# A nanobody against dephospho-CoA kinase, edit by edit

The surface this nanobody covers on bacterial dephospho-CoA kinase is made mostly of helices, with a few loops between them, and it mixes hydrophobic side chains with charged ones. All structures and binding outcomes here are computed, not measured.

Target sequence: MSCDMASIPLHSNILSKKCKFCKRSSNWPAGVIGLTGGIASGKSTVGRMLSEQDFPVIDTDRLAKEVVEPGKPALEELVRAFGREILTGNKTLDRRRMLEVILTDADARQLAEKIIHPRVFKRMDQILQHLAASGDNIVIVEVPLLFEAGWQDMFDYVVTVLTHESLCVKRLIKCKEISRDTAYKWIAIQIPQEVKAGRSDYVIHNNAGLDELRIKVNDLAKVLRHL

Starting nanobody: QVQLVETGGGLVQPGGSLRLSCTASGFTLSVANSHWVRQAPGKGLEWLSSILAANGAISYADSVKGRFTISRDNAKNTLYLQMNSLQPDDTAVYFCARLVVLLPSDYMYYWGQGTQVTVSS

A model of the two together, with the target as the first chain:
Amino acid sequence: MSCDMASIPLHSNILSKKCKFCKRSSNWPAGVIGLTGGIASGKSTVGRMLSEQDFPVIDTDRLAKEVVEPGKPALEELVRAFGREILTGNKTLDRRRMLEVILTDADARQLAEKIIHPRVFKRMDQILQHLAASGDNIVIVEVPLLFEAGWQDMFDYVVTVLTHESLCVKRLIKCKEISRDTAYKWIAIQIPQEVKAGRSDYVIHNNAGLDELRIKVNDLAKVLRHL
Amino acid sequence: QVQLVETGGGLVQPGGSLRLSCTASGFTLSVANSHWVRQAPGKGLEWLSSILAANGAISYADSVKGRFTISRDNAKNTLYLQMNSLQPDDTAVYFCARLVVLLPSDYMYYWGQGTQVTVSS
């Protein structure tokens, strides 16, 4: 499938295995670029620098939050499926609680994915069609855990931001106020950067200052303009 | 409430084999990405292998590829690491870890307490 629907992921079967979004639409921009990186790699900084060079950037985290806002159909379905205990006092989705619910029940995980993922993908499809209609040929889609979530096949091109582990640890300690040991554990549970690099079409090494990173992003921008 | 318990460590001679197990409680194995990580004496954490929940994809570090095999038994809620051709450099505490991901920015993680593997003659 292709959306290959002949085989289904190990953890549980998503009905119709791959969603309708798994194949690019003819109405999308010529290049839909997945931008990812490990925790604290500087992926969002690269995204911002590309945006400053007039590439549209879609943030999948913001889309995921949008589709489950109060009053949206996905939240209503989640409450129907899992009860009001997945809501905060302000009637918003308690994302931590939702993760706890799916932790113990593979069927619950599959159901939550069926409620949320198609809507995120539909929203993304709508934005991509609009951008193509406006004349944008290359669009950047930021996906923090792109490989860990298994999303790599949705994009025409994957760019991964790599940063020395020691730099990622320093950033995590400072920004998240966590211990060094905890920071290393966060990094160690991700797919290693070297494996991500081997699965990527382009790699940006972010091991120096912002001026050096901007030079590397300018080089990437030149490549992307000739896709 | 969530617990991951590694077993199967011990002393083995160079060239030998061990099978590590990681049993989960309070947690369904198939909903999370599963990882084996080790820490050799005086060194940092080294990722070894993973199985992704989403598509079952398996990957290995170059240092163990061809010698180690990750697997799982969902009915027993247990993750395994078969380690063959062990060498003194494989001496370490071995941890299992889990990463629950619903969307690329929504995740939780859990670690076991580790099991000691010692390879020496």

Residues are numbered sequentially along each chain, not by an antibody scheme. Each variant is built on the running best, initially the starting nanobody, and compared with it.

## A97S

Is this binder improved by A97S? It appears not; predicted binding hardly changes, and the edit is dropped.

Alanine at this CDR3 position only grazes target I189, and serine does the same. The added hydroxyl finds no partner on the target.

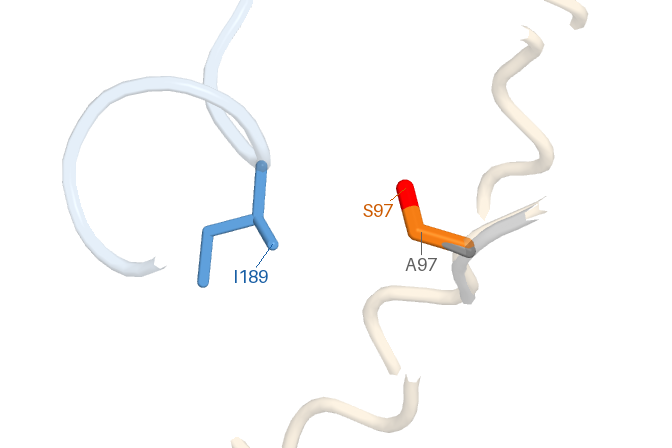
A97S beside target I189, with the old side chain in gray, the new one in orange and the target in blue. Here and below, any dashes link polar atoms that lie close in one sampled model; only those that persist from model to model count as bonds in the text.

## L52H and L103S

True or false: would the variant with L52H and L103S outperform the running best? False; it is predicted to bind worse, and neither edit stays.

Binder L52 in CDR2 rests against target I191, while binder L103 in CDR3 sits among target A64, I116 and W151. The variant cannot be placed reliably on the target. Making two hydrophobic contacts more polar is a plausible cause, but either edit or both could be responsible.

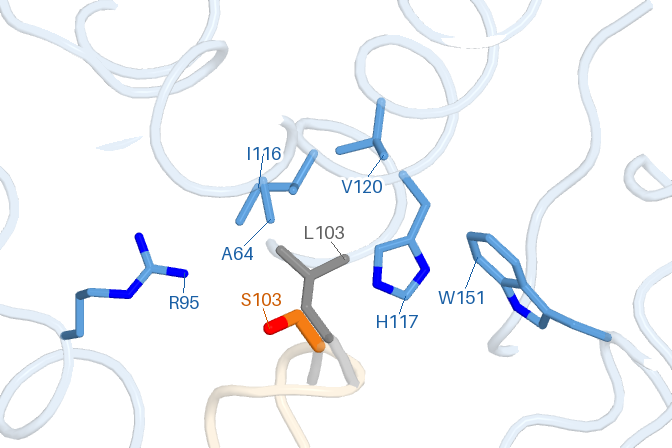
Binder edit L103S with target A64, R95, I116, H117, V120 and W151.

## S30G and Y110F

How do S30G and Y110F look for binding? Unremarkable, with predicted binding about the same, so both are set aside.

In CDR1, glycine gives up serine's faint contact with target A106. In CDR3, phenylalanine lies against target L103 just as tyrosine does, which suggests that the hydroxyl adds little.

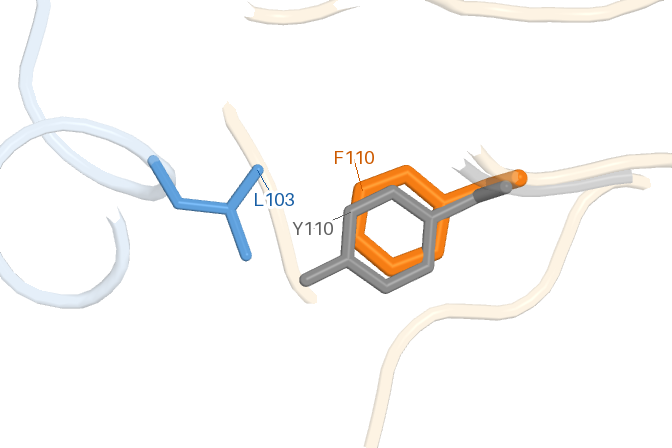
Y110F next to target L103.

## S105G

Where does S105G belong: stronger binder, weaker binder or no change? No real change is predicted, and serine stays.

Binder S105 in CDR3 hydrogen-bonds to target D61, whereas glycine only brushes target D61 and R95. Next door, binder P104 trades target L145 for P144. The hydrogen bond may be worth little because water can satisfy the same groups.

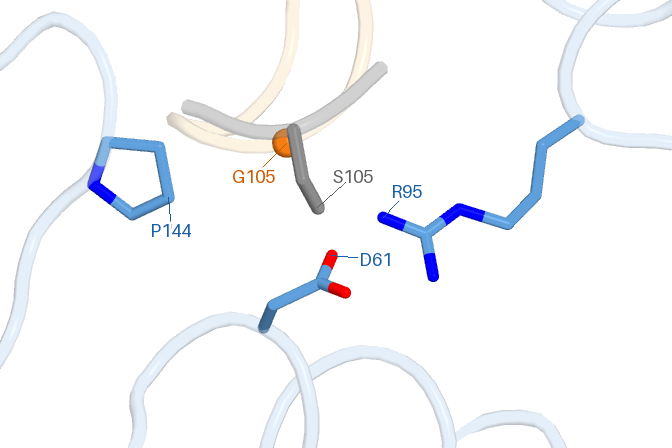
S105G with target D61, R95 and P144.

## S59W and M108E

Do S59W and M108E leave binding better or worse? Neither; modelled binding is about equal, and the running best stands.

Serine 59 in the binder's CDR2 scarcely reaches target R199, while tryptophan lies against both V195 and R199. In CDR3, methionine's contacts with target R96, L99 and E100 dwindle to glutamate's light touch on the first two. The binder also shifts, and its P104 loses target L145. A gain may offset a loss, but neither edit is tested alone.

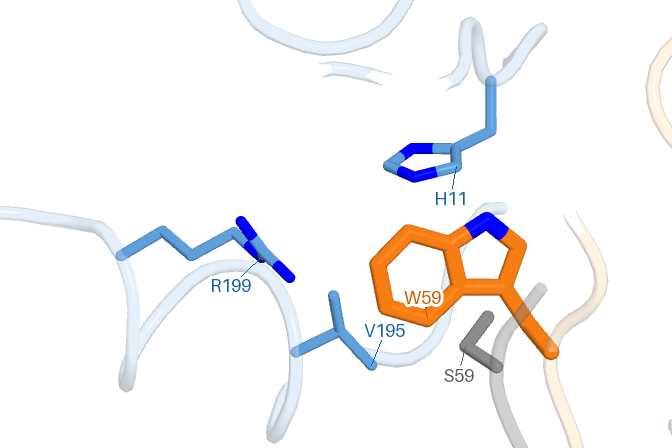
S59W with target H11, V195 and R199.

## V101I

Is the V101I variant a stronger binder? Yes, it is predicted to be stronger, and it becomes the running best.

This CDR3 residue keeps its backbone hydrogen bond to target R109 and its contact with A149, and now reaches target E148 too. Nearby, binder L102 gains target I116, and binder P104 gains target A149. The extra carbon probably fills spare room while preserving valine's branching next to the backbone.

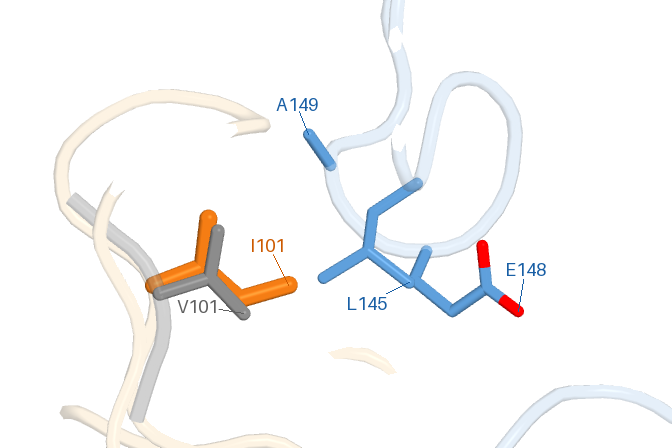
V101I with target L145, E148 and A149.

## P104E

Does P104E improve the binder? It appears not; predicted binding worsens, so proline remains.

This CDR3 proline nestles among target V143, P144, L145, A149 and W151. Glutamate retains the P144 contact and hydrogen-bonds to the backbone of L145, but loses the rest. Binder L102 also rearranges, losing its backbone hydrogen bond to target H117. A flexible, charged side chain seems a poor replacement for a rigid ring in this hydrophobic patch.

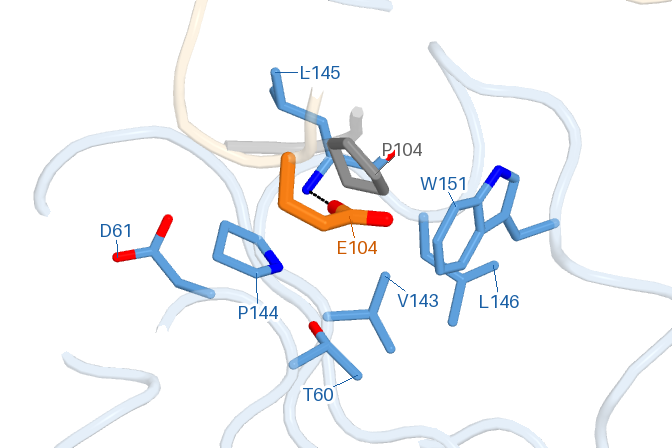
P104E among target residues including V143, P144, L145 and W151.

## Y110D

True or false: would Y110D outperform the running best? False; the two are predicted to tie, and tyrosine is retained.

Aspartate loses the ring's contact with target L103 and finds no lasting replacement. However, binder R98 now meets that leucine, and binder L99 meets target I189, which may compensate. The aromatic ring appears dispensable.

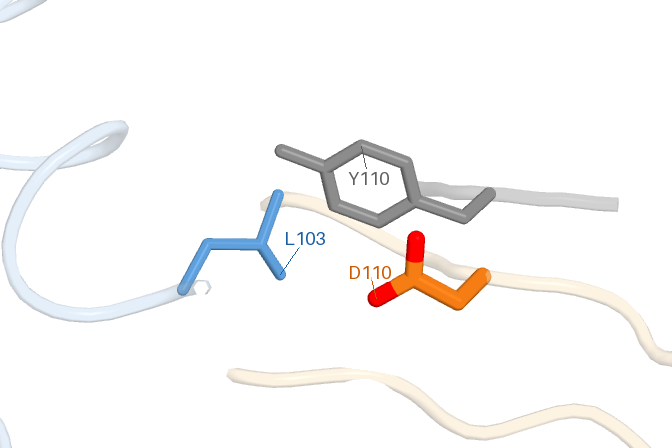
Y110D next to target L103.

## V100L

How does V100L look for binding? Promising: computed binding improves, and the edit joins V101I in the running best.

Valine at this CDR3 position contacts target I102 and L103. Leucine keeps both and extends to target L99, so its longer reach probably covers this hydrophobic helix face more fully. Elsewhere, the binder's own L99 gains target I189, while binder P104 loses target A149.

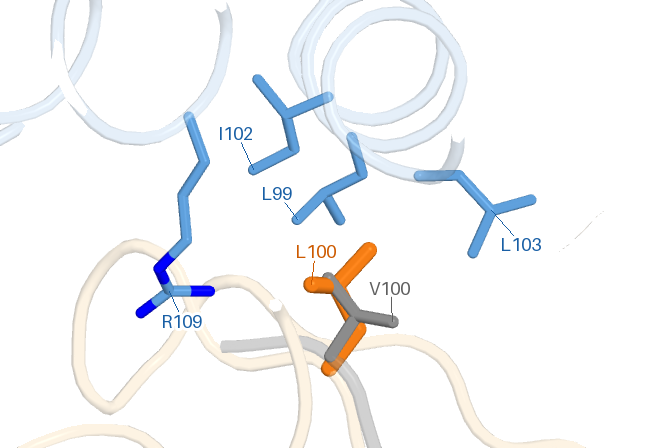
V100L with target L99, I102, L103 and R109.

## Y107P

Does Y107P count as stronger, weaker or unchanged? Weaker, by prediction, and it is discarded.

The CDR3 tyrosine spans target L145 and W186, but proline reaches only L145. Binder L102 and P104 pick up contacts, while binder M108 loses target E100 and binder W111 loses target A188. The likely costs are the missing aromatic surface and proline's constraint on the loop.

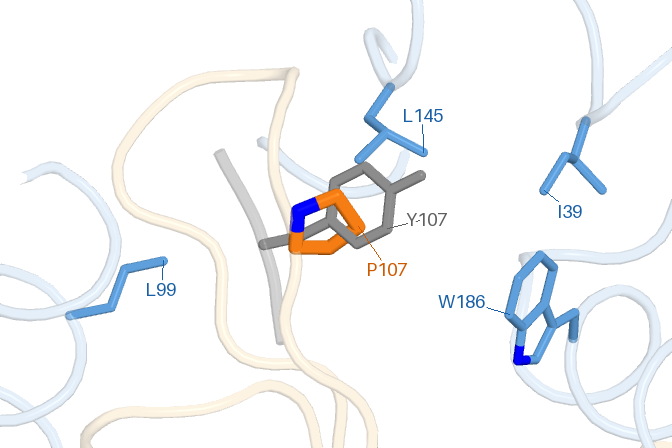
Y107P with target I39, L99, L145 and W186.

## H35M

Does H35M leave binding better or worse? Better in the prediction, so it is carried forward.

Histidine at the end of CDR1 touches target I189 and hydrogen-bonds to its backbone. Methionine keeps the contact and gives up the bond. A flexible, nonpolar side chain may fit the isoleucine better, though the contacts alone do not explain the gain.

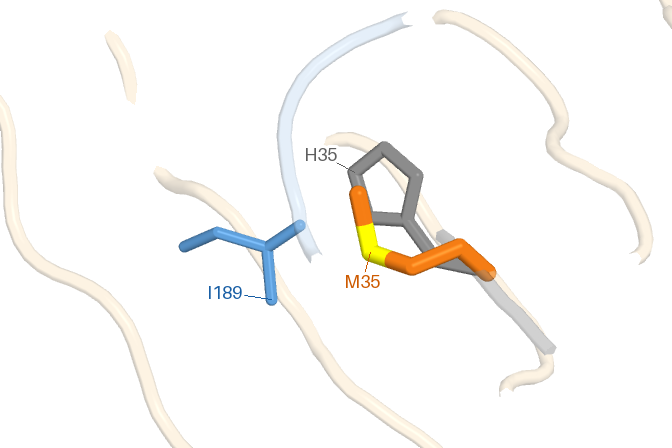
H35M beside target I189.

## Y107W and Y109D

Is the variant with Y107W and Y109D a stronger binder? Yes, it is expected to bind more strongly, and both CDR3 edits enter the running best.

Tryptophan keeps tyrosine's contacts with target L145 and W186, and its larger ring system also reaches target I39. At binder position 109, packing against target W186 and I189 gives way to a hydrogen bond from aspartate to W186. Broader hydrophobic cover and the polar link could each help; this variant does not separate them.

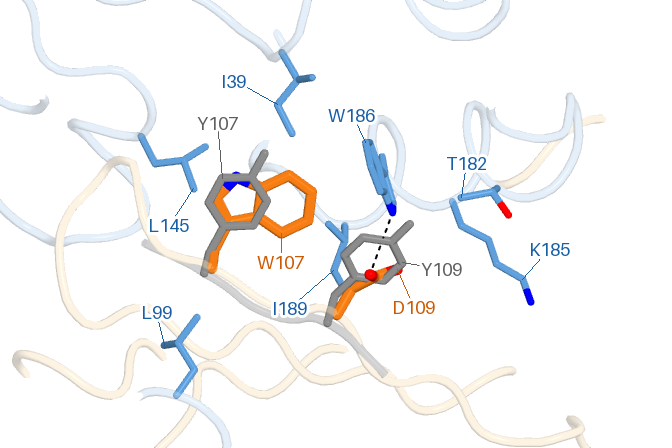
Y107W and Y109D with target residues including I39, L145, W186 and I189.

## I101L

Is the binder improved by I101L? Apparently not; predicted binding stays level, and isoleucine is kept.

Leucine preserves the backbone hydrogen bond to target R109 and the contact with A149, but lets go of target L145 and E148. Meanwhile, binder L102 gains target A112 and E113, perhaps making up the difference.

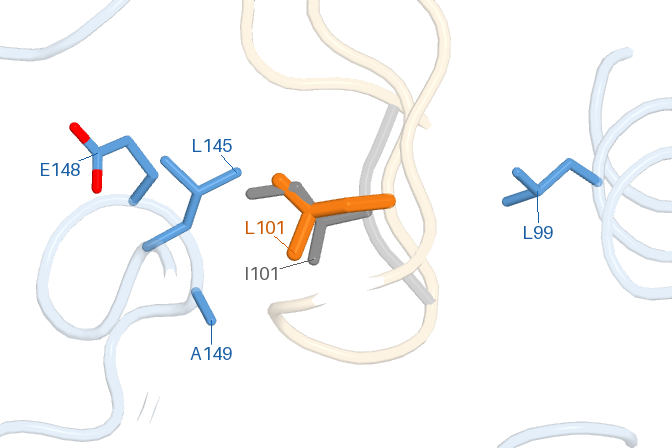
I101L with target L99, L145, E148 and A149.

## D106G

True or false: would D106G outperform the running best? False; it is predicted to underperform, and aspartate stays.

Binder D106 in CDR3 forms a salt bridge with target R95, although it also lies near the negatively charged target D61. Glycine makes no stable contact, and binder D109 loses its hydrogen bond to target W186. The salt bridge seems to outweigh any repulsion, and glycine may also loosen the loop.

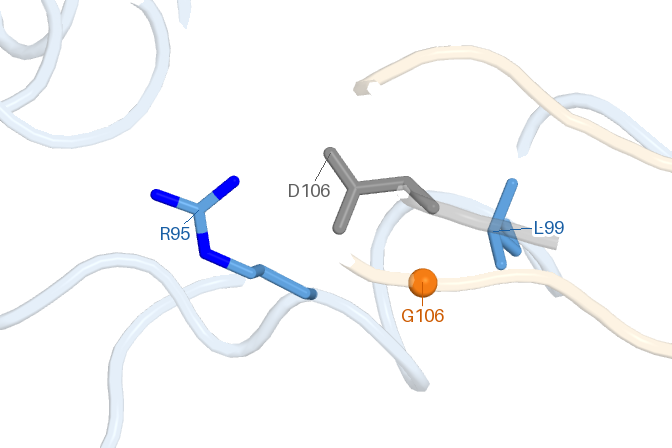
D106G with target R95 and L99.

## S30L and A97W

How do S30L and A97W look for binding? Very poor; predicted binding deteriorates sharply, and both are rejected.

Binder S30 only skims target A106, while binder A97 by now sits against target I189. No dependable bound structure emerges for the variant. Tryptophan may be too bulky for the base of CDR3, but a contribution from S30L cannot be excluded.

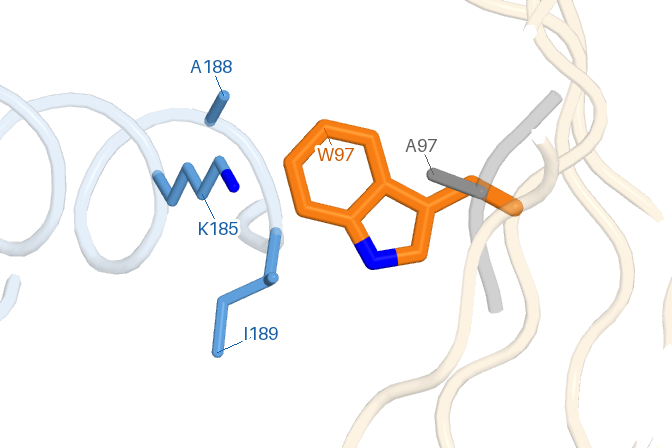
A97W with target K185, A188 and I189.

## W107Y

Which bin takes W107Y: stronger binder, weaker binder or no change? A weaker binder is predicted, so tryptophan remains.

Tyrosine holds on to target L145 but loses I39 and W186, and binder D109 no longer hydrogen-bonds to target W186. This single reversal shows that tryptophan matters in the presence of D109, possibly by helping to position it as well as by covering more surface.

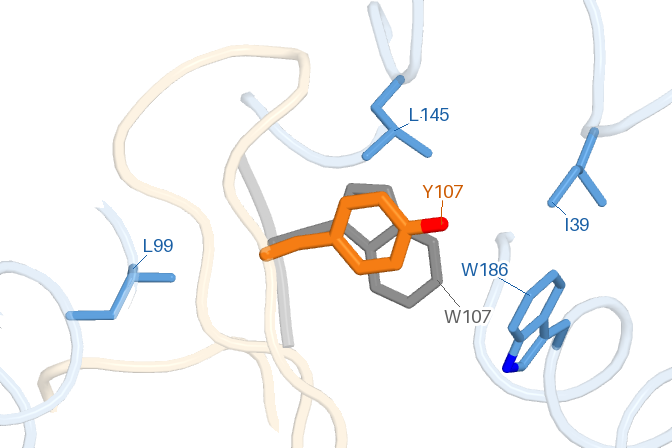
W107Y with target I39, L99, L145 and W186.

## The final design

The overall best carries H35M, V100L, V101I, Y107W and Y109D. It is predicted to bind far better than the starting nanobody, and its interface is modelled with confidence.

Final sequence: QVQLVETGGGLVQPGGSLRLSCTASGFTLSVANSMWVRQAPGKGLEWLSSILAANGAISYADSVKGRFTISRDNAKNTLYLQMNSLQPDDTAVYFCARLLILLPSDWMDYWGQGTQVTVSS

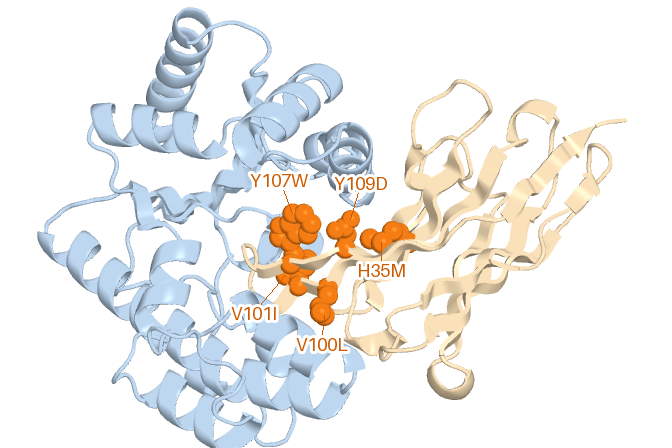
The whole final complex, with the target in pale blue, the binder in pale orange and the side chains that differ from the start as orange spheres.

## What does this target want from a binder?

The predictions favor a largely hydrophobic CDR3 with enough reach to cover the target's nonpolar patches. That means leucine at binder position 100 against target L99, I102 and L103, isoleucine or leucine at 101 against target A149, and proline at 104 beside target V143, P144 and W151. Tryptophan is preferred at 107, spanning target I39, L145 and W186. In CDR1, methionine is favored over histidine at 35, against target I189.

Among polar contacts, the predictions favor keeping binder D106 paired with target R95. Binder D109 bonds to target W186, though its own benefit is unresolved. The backbones of binder T28, I101 and L102 also bond to target L103, R109 and H117, respectively. Binder positions 105 and 110 tolerate the substitutions tried.

The predictions argue against glutamate at binder position 104, glycine at 106, and proline or a return to tyrosine at 107. Polar replacements at 52 and 103, and added bulk at 30 and 97, are also disfavored, although that evidence comes only from paired edits.